# A two-helix minibinder against ferric uptake regulation protein

Target, ferric uptake regulation protein from Gemmatimonadota: MSNPSTTVSTRPPLGCAAVMMQVLRGELRERELPFTHQREAIAQILFESTRHLSADDVAASLRQRGEHAGKATVYRTLALLVELGLATEHDFDEGFKRYETQVGAAQHDHLICTECGRVSTFHHPELDRILAEAAAEKGFAPITRQVKIFGTCSESAACRKALRTYREVGPTS

Starting binder, 67 residues: MSDQAADDYARIQRFYERIQQISDASEEALRRGDDRLTDRLVDELRRLLRRFARFLKEVRRRLRRRQ

A model of the two together, with the target as the first chain:
């Protein structure tokens, strides 16, 4: 059970690739859409991943596995997965979209590293309360939210260097 | 908070929780080789994901009308 006070979640997708592939097969069969090898390979990469993947990330992973699909096929397959409700599409203001599997994508807020592009998720129950109170003070009843925090992580040497500079100067905005 | 907005928020959370529960159960059934249970749970997961997608579209539609 995760600690509700503060968590940075990198939850592994559970069940997840095999179950989701069976889900995909069922959805394609019901809609009389072909279950091609390329669709299977693209979906497998997404369903196995714990990251938020761009189309380029998927294409690179395909190549590493000795598979190939044109960029258009990758984009179309990811869009299909979103349409079927098996994937979630995110825009982190990078000029491209990222995708994650629908299972394991519990409603989370996001941390985006501006140095390396790493995306982490978090959920904090106290933040839910604070935002609800703020909304109520303005006469809003919130239904959903998207909280994105842009900053610097500690993943690489470049990120750690940027992080030290940030700590010394502080946020400018 | 309005009853509708509070209901929608809580339903989104319940959808995510239920989806995870059924996915976990499906993985367990698959790992055990219980094909009949796996098929039932996968079908239930498919229906749940479709309901969630429809629900999110409805929420989005309501938000557009208020603007």
């Amino acid at each position: 059970m995760s600690n509700p006070s503060t968590t940075v979640s990198t939850r592994p997708p559970l069940g997840c690739a095999a179950v989701m592939m069976q889900v995909l097969r069922g959805e394609l069969r019901e809609r009389e859409l072909p279950f091609t090898h390329q669709r299977e390979a693209i979906a497998q990469i997404l369903f196995e991943s714990t990251r938020h993947l761009s189309a380029d990330d998927v294409a690179a992973s395909l190549r590493q596995r000795g598979e190939h699909a044109g960029k258009a096929t990758v984009y179309r397959t990811l869009a299909l997965l979103v349409e079927l409700g098996l994937a979630t599409e995110h825009d982190f203001d990078e000029g491209f979209k990222r995708y994650e599997t629908q299972v394991g994508a519990a409603q989370h807020d996001h941390l985006i590293c501006t140095e390396c592009g790493r995306v982490s998720t978090f959920h904090h129950p106290e933040l839910d309360r604070i935002l609800a109170e703020a909304a109520a003070e303005k006469g809003f009843a919130p239904i959903t939210r998207q909280v994105k925090i842009f900053g610097t992580c500690s993943e690489s040497a470049a990120c750690r260097k940027a992080l030290r500079t940030y700590r010394e100067v502080g946020p400018t905005s | 908070m309005s009853d509708q907005a509070a209901d929608d928020y809580a339903r989104i959370q319940r959808f995510y929780e239920r989806i995870q529960q059924i996915s976990d159960a499906s993985e367990e059934a698959l790992r055990r080789g219980d094909d009949r249970l796996t098929d039932r749970l996968v079908d239930e997961l498919r229906r749940l994901l479709r309901r969630f997608a429809r629900f999110l579209k409805e929420v989005r539609r309501r938000l557009r009308r208020r603007q």

The site ran along a target helix, from the small and hydrophobic G15, A18, V19 and V23 to the acidic E27 and E30, and extended over loops around V103 and I143. Binder helix 1 reached from those loops to target G15, while helix 2 lay against target V23 and the acidic pair.

All structures were predicted, and every shift in binding was computed from them rather than measured. Each design made changes to the template, the best binder so far, which at first was the starting sequence.

## The acidic pair and the flanking helix 1 contacts

The first design combined Y9Q and I19R in helix 1 with R46L in helix 2, and the modelled interaction got much weaker. In the template, binder R46 formed salt bridges with target E27 and E30, Y9 rested on target I143, and I19 grazed target V103. Leucine cannot replace that charge pairing, but the variant could not be placed reliably, so the cause stayed uncertain.

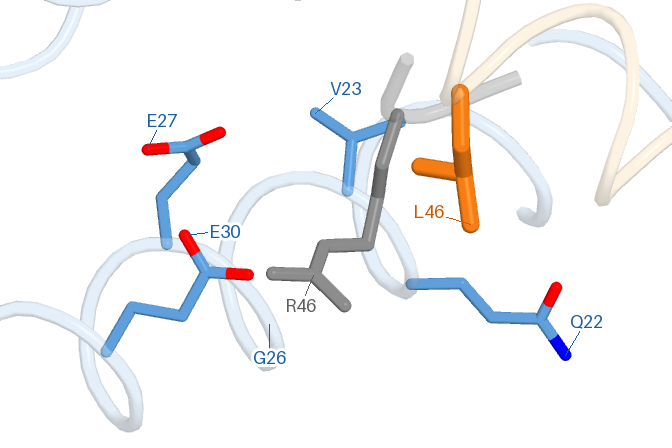
R46L, with the old side chain in gray, the new one in orange, and target Q22, V23, G26, E27 and E30 in blue. These views use one predicted model apiece and draw its polar contacts as dashes; the text counts only contacts that most of the models share.

D8M in helix 1, with T38L and R50W in helix 2, was computed to be highly unfavorable. Binder D8 had touched target I143, T38 had skimmed target Q22, and R50 had paired with target E27 and E30. No dependable complex emerged. Trading a positive charge for a bulky ring beside those acids may have contributed.

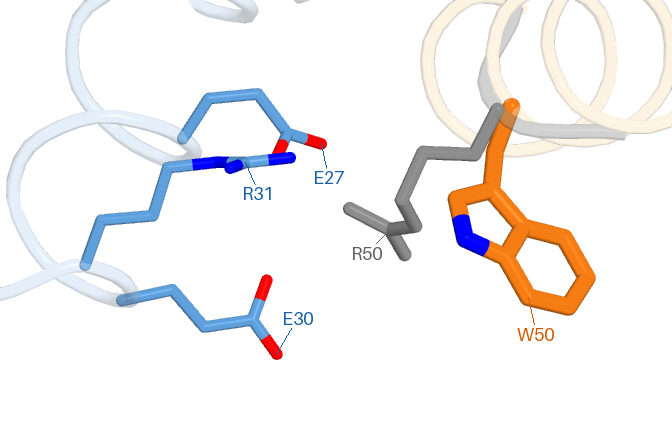
R50W beside target E27, E30 and R31.

With Y16H and S26E, both in helix 1, the design was expected to be a far weaker binder. Binder Y16 had lain against target A106, and S26 against target V19. The new arrangement was unresolved, though a long, charged glutamate plausibly fitted badly where serine had met a hydrophobic surface.

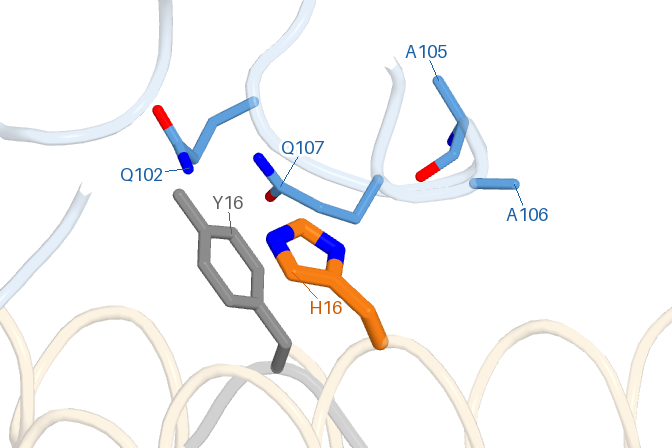
Y16H near target Q102, A105, A106 and Q107.

Q13N, S26G and E27A shortened three helix 1 side chains, and the modelled interaction got stronger. Binder A27 kept its predecessor's contact with target G15 and added C16, while G26 eased away from target V19 and N13 remained marginal at target Q107. Binder L49 also gained contact with target M20. Smaller residues may have let the helices settle together. All three changes entered the template.

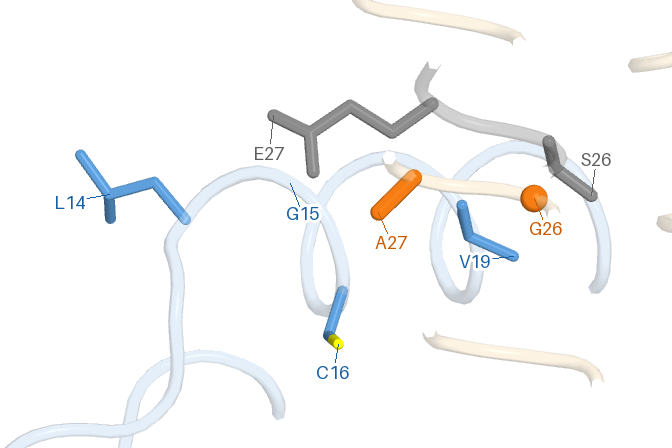
E27A and S26G opposite target L14, G15, C16 and V19.

The next design carried E17A in helix 1 and L45N and R46Y in helix 2. It was computed to be very unfavorable, with no trustworthy placement on the target. Binder E17 had lacked a steady partner, whereas L45 and R46 had both covered target V23. Losing hydrophobic cover along with the arginine's salt bridges seemed the likelier cause.

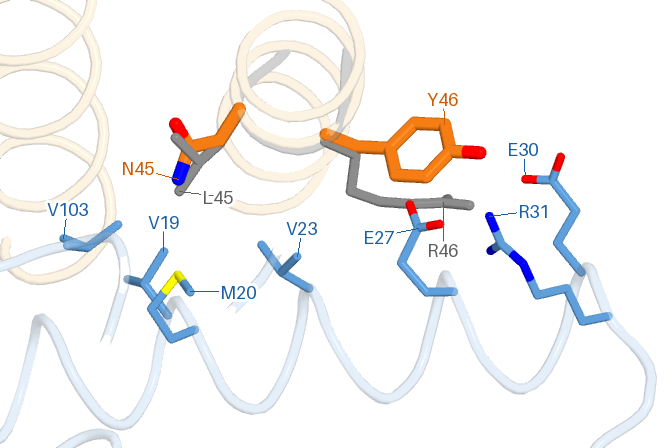
R46Y and L45N, laid onto the earlier design's pose, near target M20, V23, E27 and E30.

L30D in helix 1, together with R50Q and L63G in helix 2, weakened the modelled interaction. Binder L30 had sat against target A18, but aspartate only brushed A18 and Q22. Binder Q50 made a hydrogen bond to target E27 in place of the salt bridges, and position 63 stayed peripheral. Poorer packing at position 30 could explain the loss, although no change was isolated.

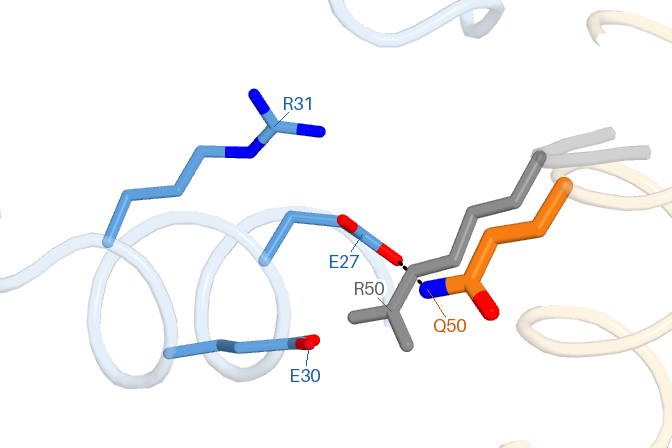
R50Q facing target E27, E30 and R31.

## The V103 loop and the neighboring target helix

S23A in helix 1, paired with L63G, was computed to be favorable. Binder A23 lay against target V103 as serine had, G63 lost a faint contact with target I143, and binder I19 loosened from V103. Alanine may suit a valine neighbor better than a hydroxyl does, but the contacts did not clearly explain the gain. Both changes were carried forward.

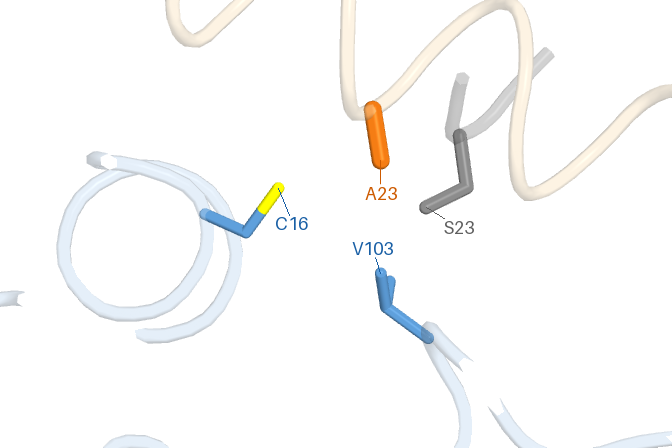
S23A near target C16 and V103.

I12N in helix 1 and R46D in helix 2 made the modelled interaction much weaker. Binder N12 lost the isoleucine's contact with target Q107. D46 still touched target V23, but gave up the hydrogen bond to the target G26 backbone and put negative charge beside target E27 and E30. Attraction had probably turned into repulsion.

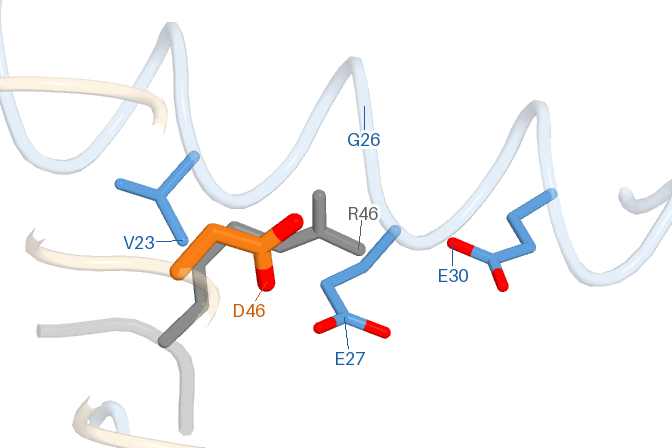
R46D beside target V23, G26, E27 and E30.

A design with A27Y in helix 1 and R60I in helix 2 was expected to bind far more weakly. Binder Y27 retained contact with target G15 but lost C16, and neither residue at position 60 had a steady partner. That small difference hardly explained so large a drop, though the ring may have been too big for a close approach.

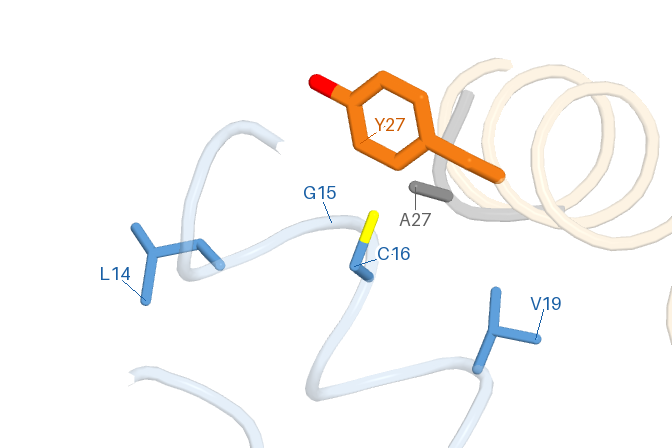
A27Y opposite target L14, G15, C16 and V19.

Q20L in helix 1 with R50Q left the modelled interaction about the same, and the template stood. Binder L20 exchanged a hydrogen bond to the target G104 backbone for contact with target R11, and I19 regained its packing against target V103. Binder Q50 hydrogen-bonded to target E27 and E30, suggesting that a neutral donor could serve there, unless the other change masked a cost.

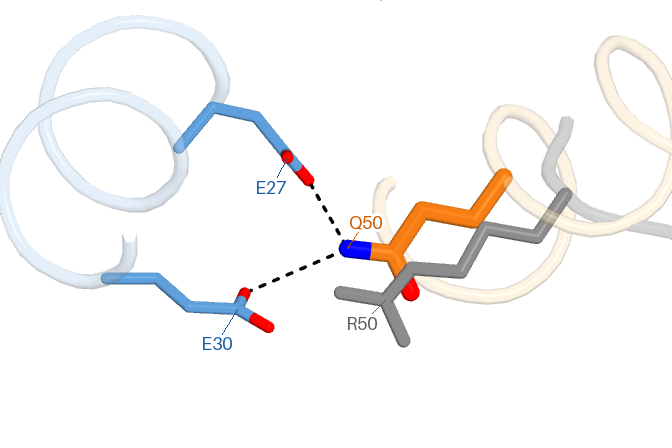
R50Q with target E27 and E30.

Y16W and I19V in helix 1, plus L49R in helix 2, were computed to be strongly unfavorable. Binder R49 reached the backbone of target L84 and G85, but helix 1 lost ground. W16 traded target A106 and Q107 for Q102, V19 and A23 came away from target V103, and I12 and N13 lost their hold on Q107. The new hydrogen bonds apparently could not compensate.

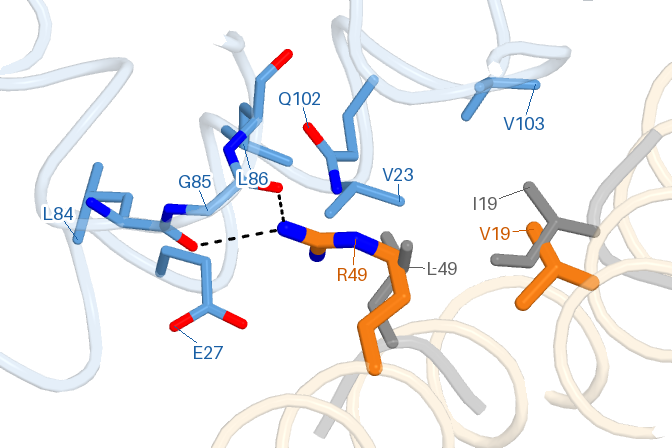
L49R and I19V among target V23, L84, G85, L86 and V103.

After R46Q and F52A, both in helix 2, the modelled interaction was far weaker. Binder Q46 hydrogen-bonded to target E27 and E30 but lacked the salt bridges and the bond to the target G26 backbone. A52 lost a light touch on target Q102, and binder I12 and Y16 also shed contacts. Position 46 seemed to need arginine's charge and reach, although removing the phenylalanine may have mattered too.

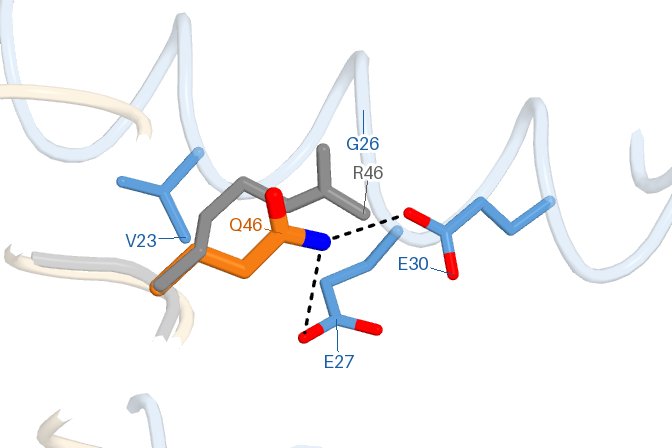
R46Q beside target V23, G26, E27 and E30.

## The edges of the interface

A6V and L30M, toward opposite ends of helix 1, came with A53K in helix 2, and the design was expected to be a stronger binder. Neither alanine had held a steady contact. Now binder V6 met target A132 and E133, while K53 touched target G85 and hydrogen-bonded to the E83 backbone. The longer, flexible M30 spread from target A18 onto V19 and Q22.

Binder Y9 also gained packing against target A132, P142 and I143, though its hydrogen bond to D128 was lost, as were contacts at target Q107. Broader coverage probably accounted for the gain, with no single change separable. All three joined the template.

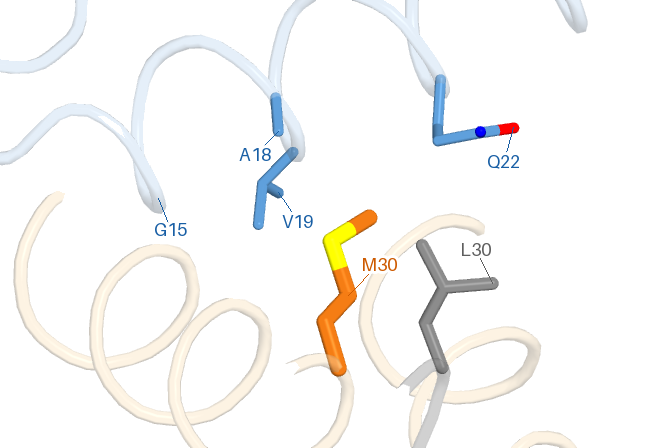
L30M near target G15, A18, V19 and Q22.

N13D and Y16K in helix 1, with F52W in helix 2, were computed to be roughly neutral and were not kept. Binder D13 lost the hydrogen bond to target D128, and K16 left target Q102, which W52 still touched. The binder shifted, lifting V6 away and bringing K53 against target E83 and L84. Gains and losses may have cancelled.

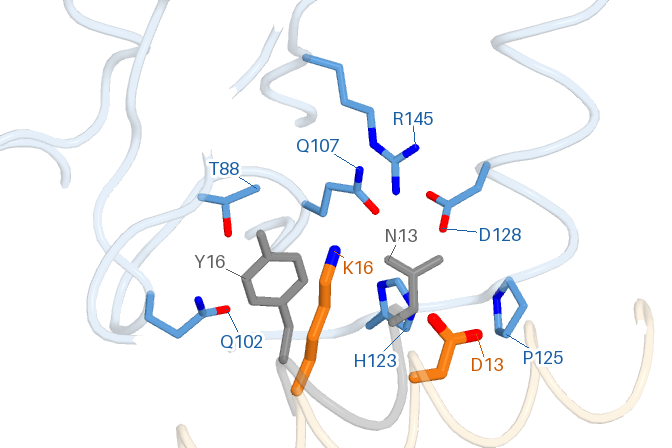
Y16K and N13D with target Q102, Q107, H123 and D128.

S2D and A10E added acids early in helix 1, and predicted binding was essentially unchanged. Binder D2 only skimmed target A136, as serine had, and E10 just reached target R129. Both positions seemed too peripheral to matter, and the template was retained.

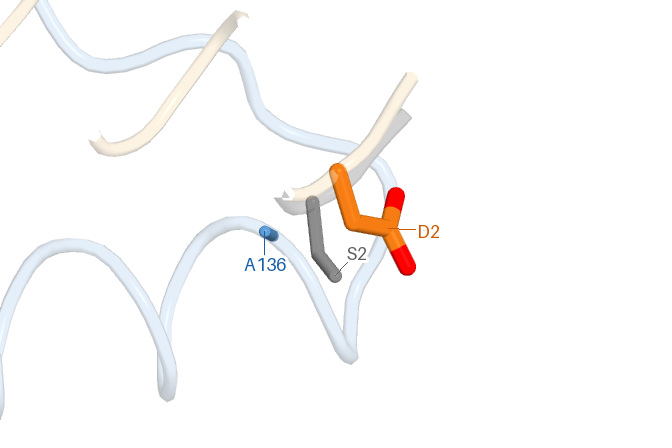
S2D near target A136.

## Helix 2 over target V23 and E27

I19V in helix 1, combined with L45Y and L49K in helix 2, made the modelled interaction much weaker. Binder V19 stayed on target V103, and Y45 extended from target V23 to M20 and V103. K49 left target M20 and Q102, forming a salt bridge with target E27 and a hydrogen bond to the L84 backbone. Farther away, binder V6 and Y9 lost contacts. Replacing the central leucines may have disturbed the overall fit despite the local additions.

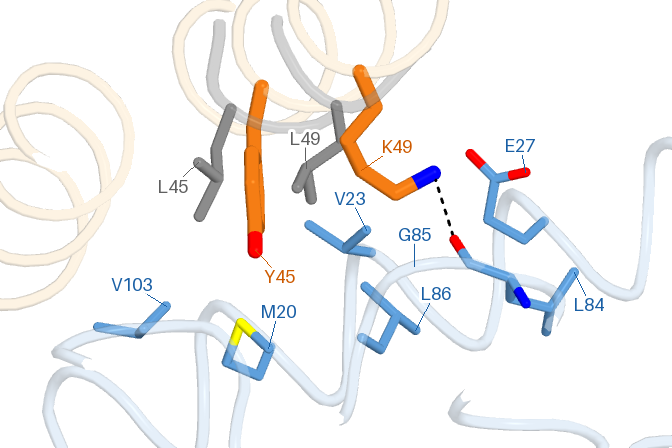
L49K and L45Y among target M20, V23, E27, L84 and V103.

With A5V in helix 1 and R46Y, a far weaker binder was expected. Binder V5 made closer contact with target A136 and reached A141. Y46 still covered target V23 and hydrogen-bonded to target E27, but the arginine's salt bridges and backbone bond were gone, and binder R50 lost its bridge to target E30. This again pointed to a need for arginine at position 46.

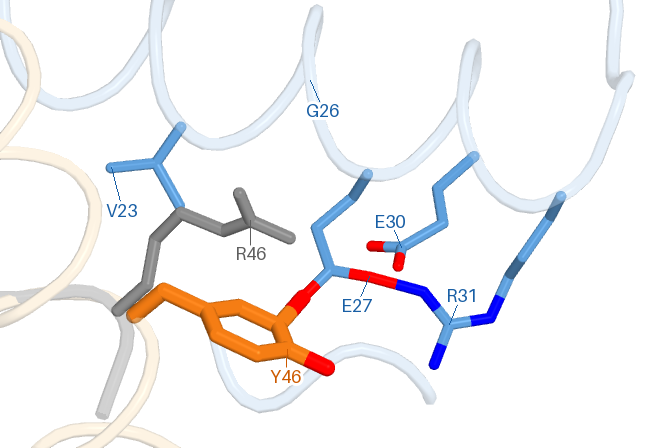
R46Y beside target V23, G26, E27, E30 and R31.

L49R and R50D, neighbors in helix 2, were computed to be unfavorable. Binder R49 left target M20 and Q102 for V23, L86 and the backbone of L84 and G85. D50 lost the salt bridges and placed negative charge near target E27, while binder K53 lost its bond to target E83. Charge repulsion and the missing leucine were both plausible causes.

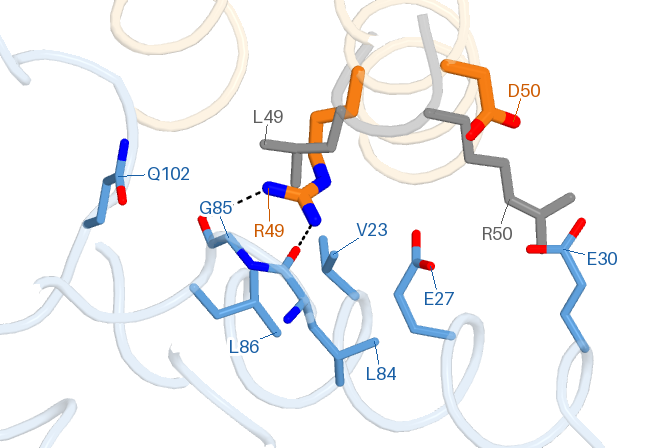
L49R and R50D with target V23, E27, E30, L84 and G85.

## The whole interface

The best design carried A6V, Q13N, S23A, S26G, E27A, L30M, A53K and L63G. Its interface was predicted with confidence, and it was expected to be a much stronger binder than the starting sequence.

Final binder: MSDQAVDDYARINRFYERIQQIADAGAEAMRRGDDRLTDRLVDELRRLLRRFKRFLKEVRRRGRRRQ

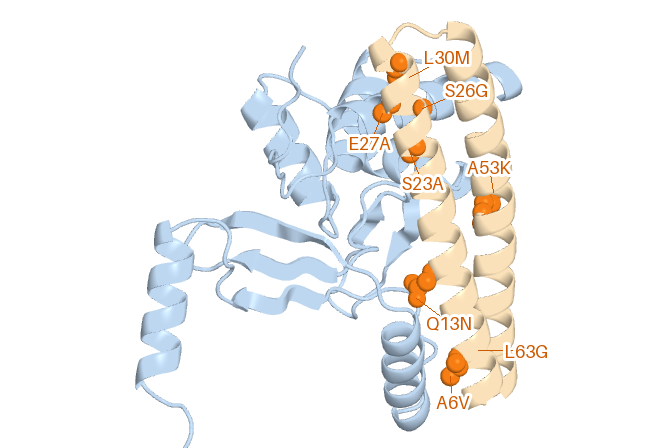
The final complex, with the target in pale blue, the binder in pale orange, and side chains that differ from the start as orange spheres.

The predictions favored arginine at binder position 46, where it joined target V23, the G26 backbone and the acidic E27 and E30. Every design replacing it fared far worse, though each carried other changes. Position 50 suited arginine and could tolerate glutamine in one setting. Beside these, the favored designs kept leucines at binder positions 45 and 49, over target V23 and M20.

Along helix 1, the predictions favored small residues at 23, 26 and 27, facing target V103, V19 and G15. Hydrophobic V6, Y9 and M30 covered the ends of the site, while K53 in helix 2 reached the target backbone. These preferences came from grouped changes, as did the things to avoid: acids facing the target's acidic pair, polar or charged replacements for the central leucines, aspartate at binder position 30, and large side chains at 26 or 27.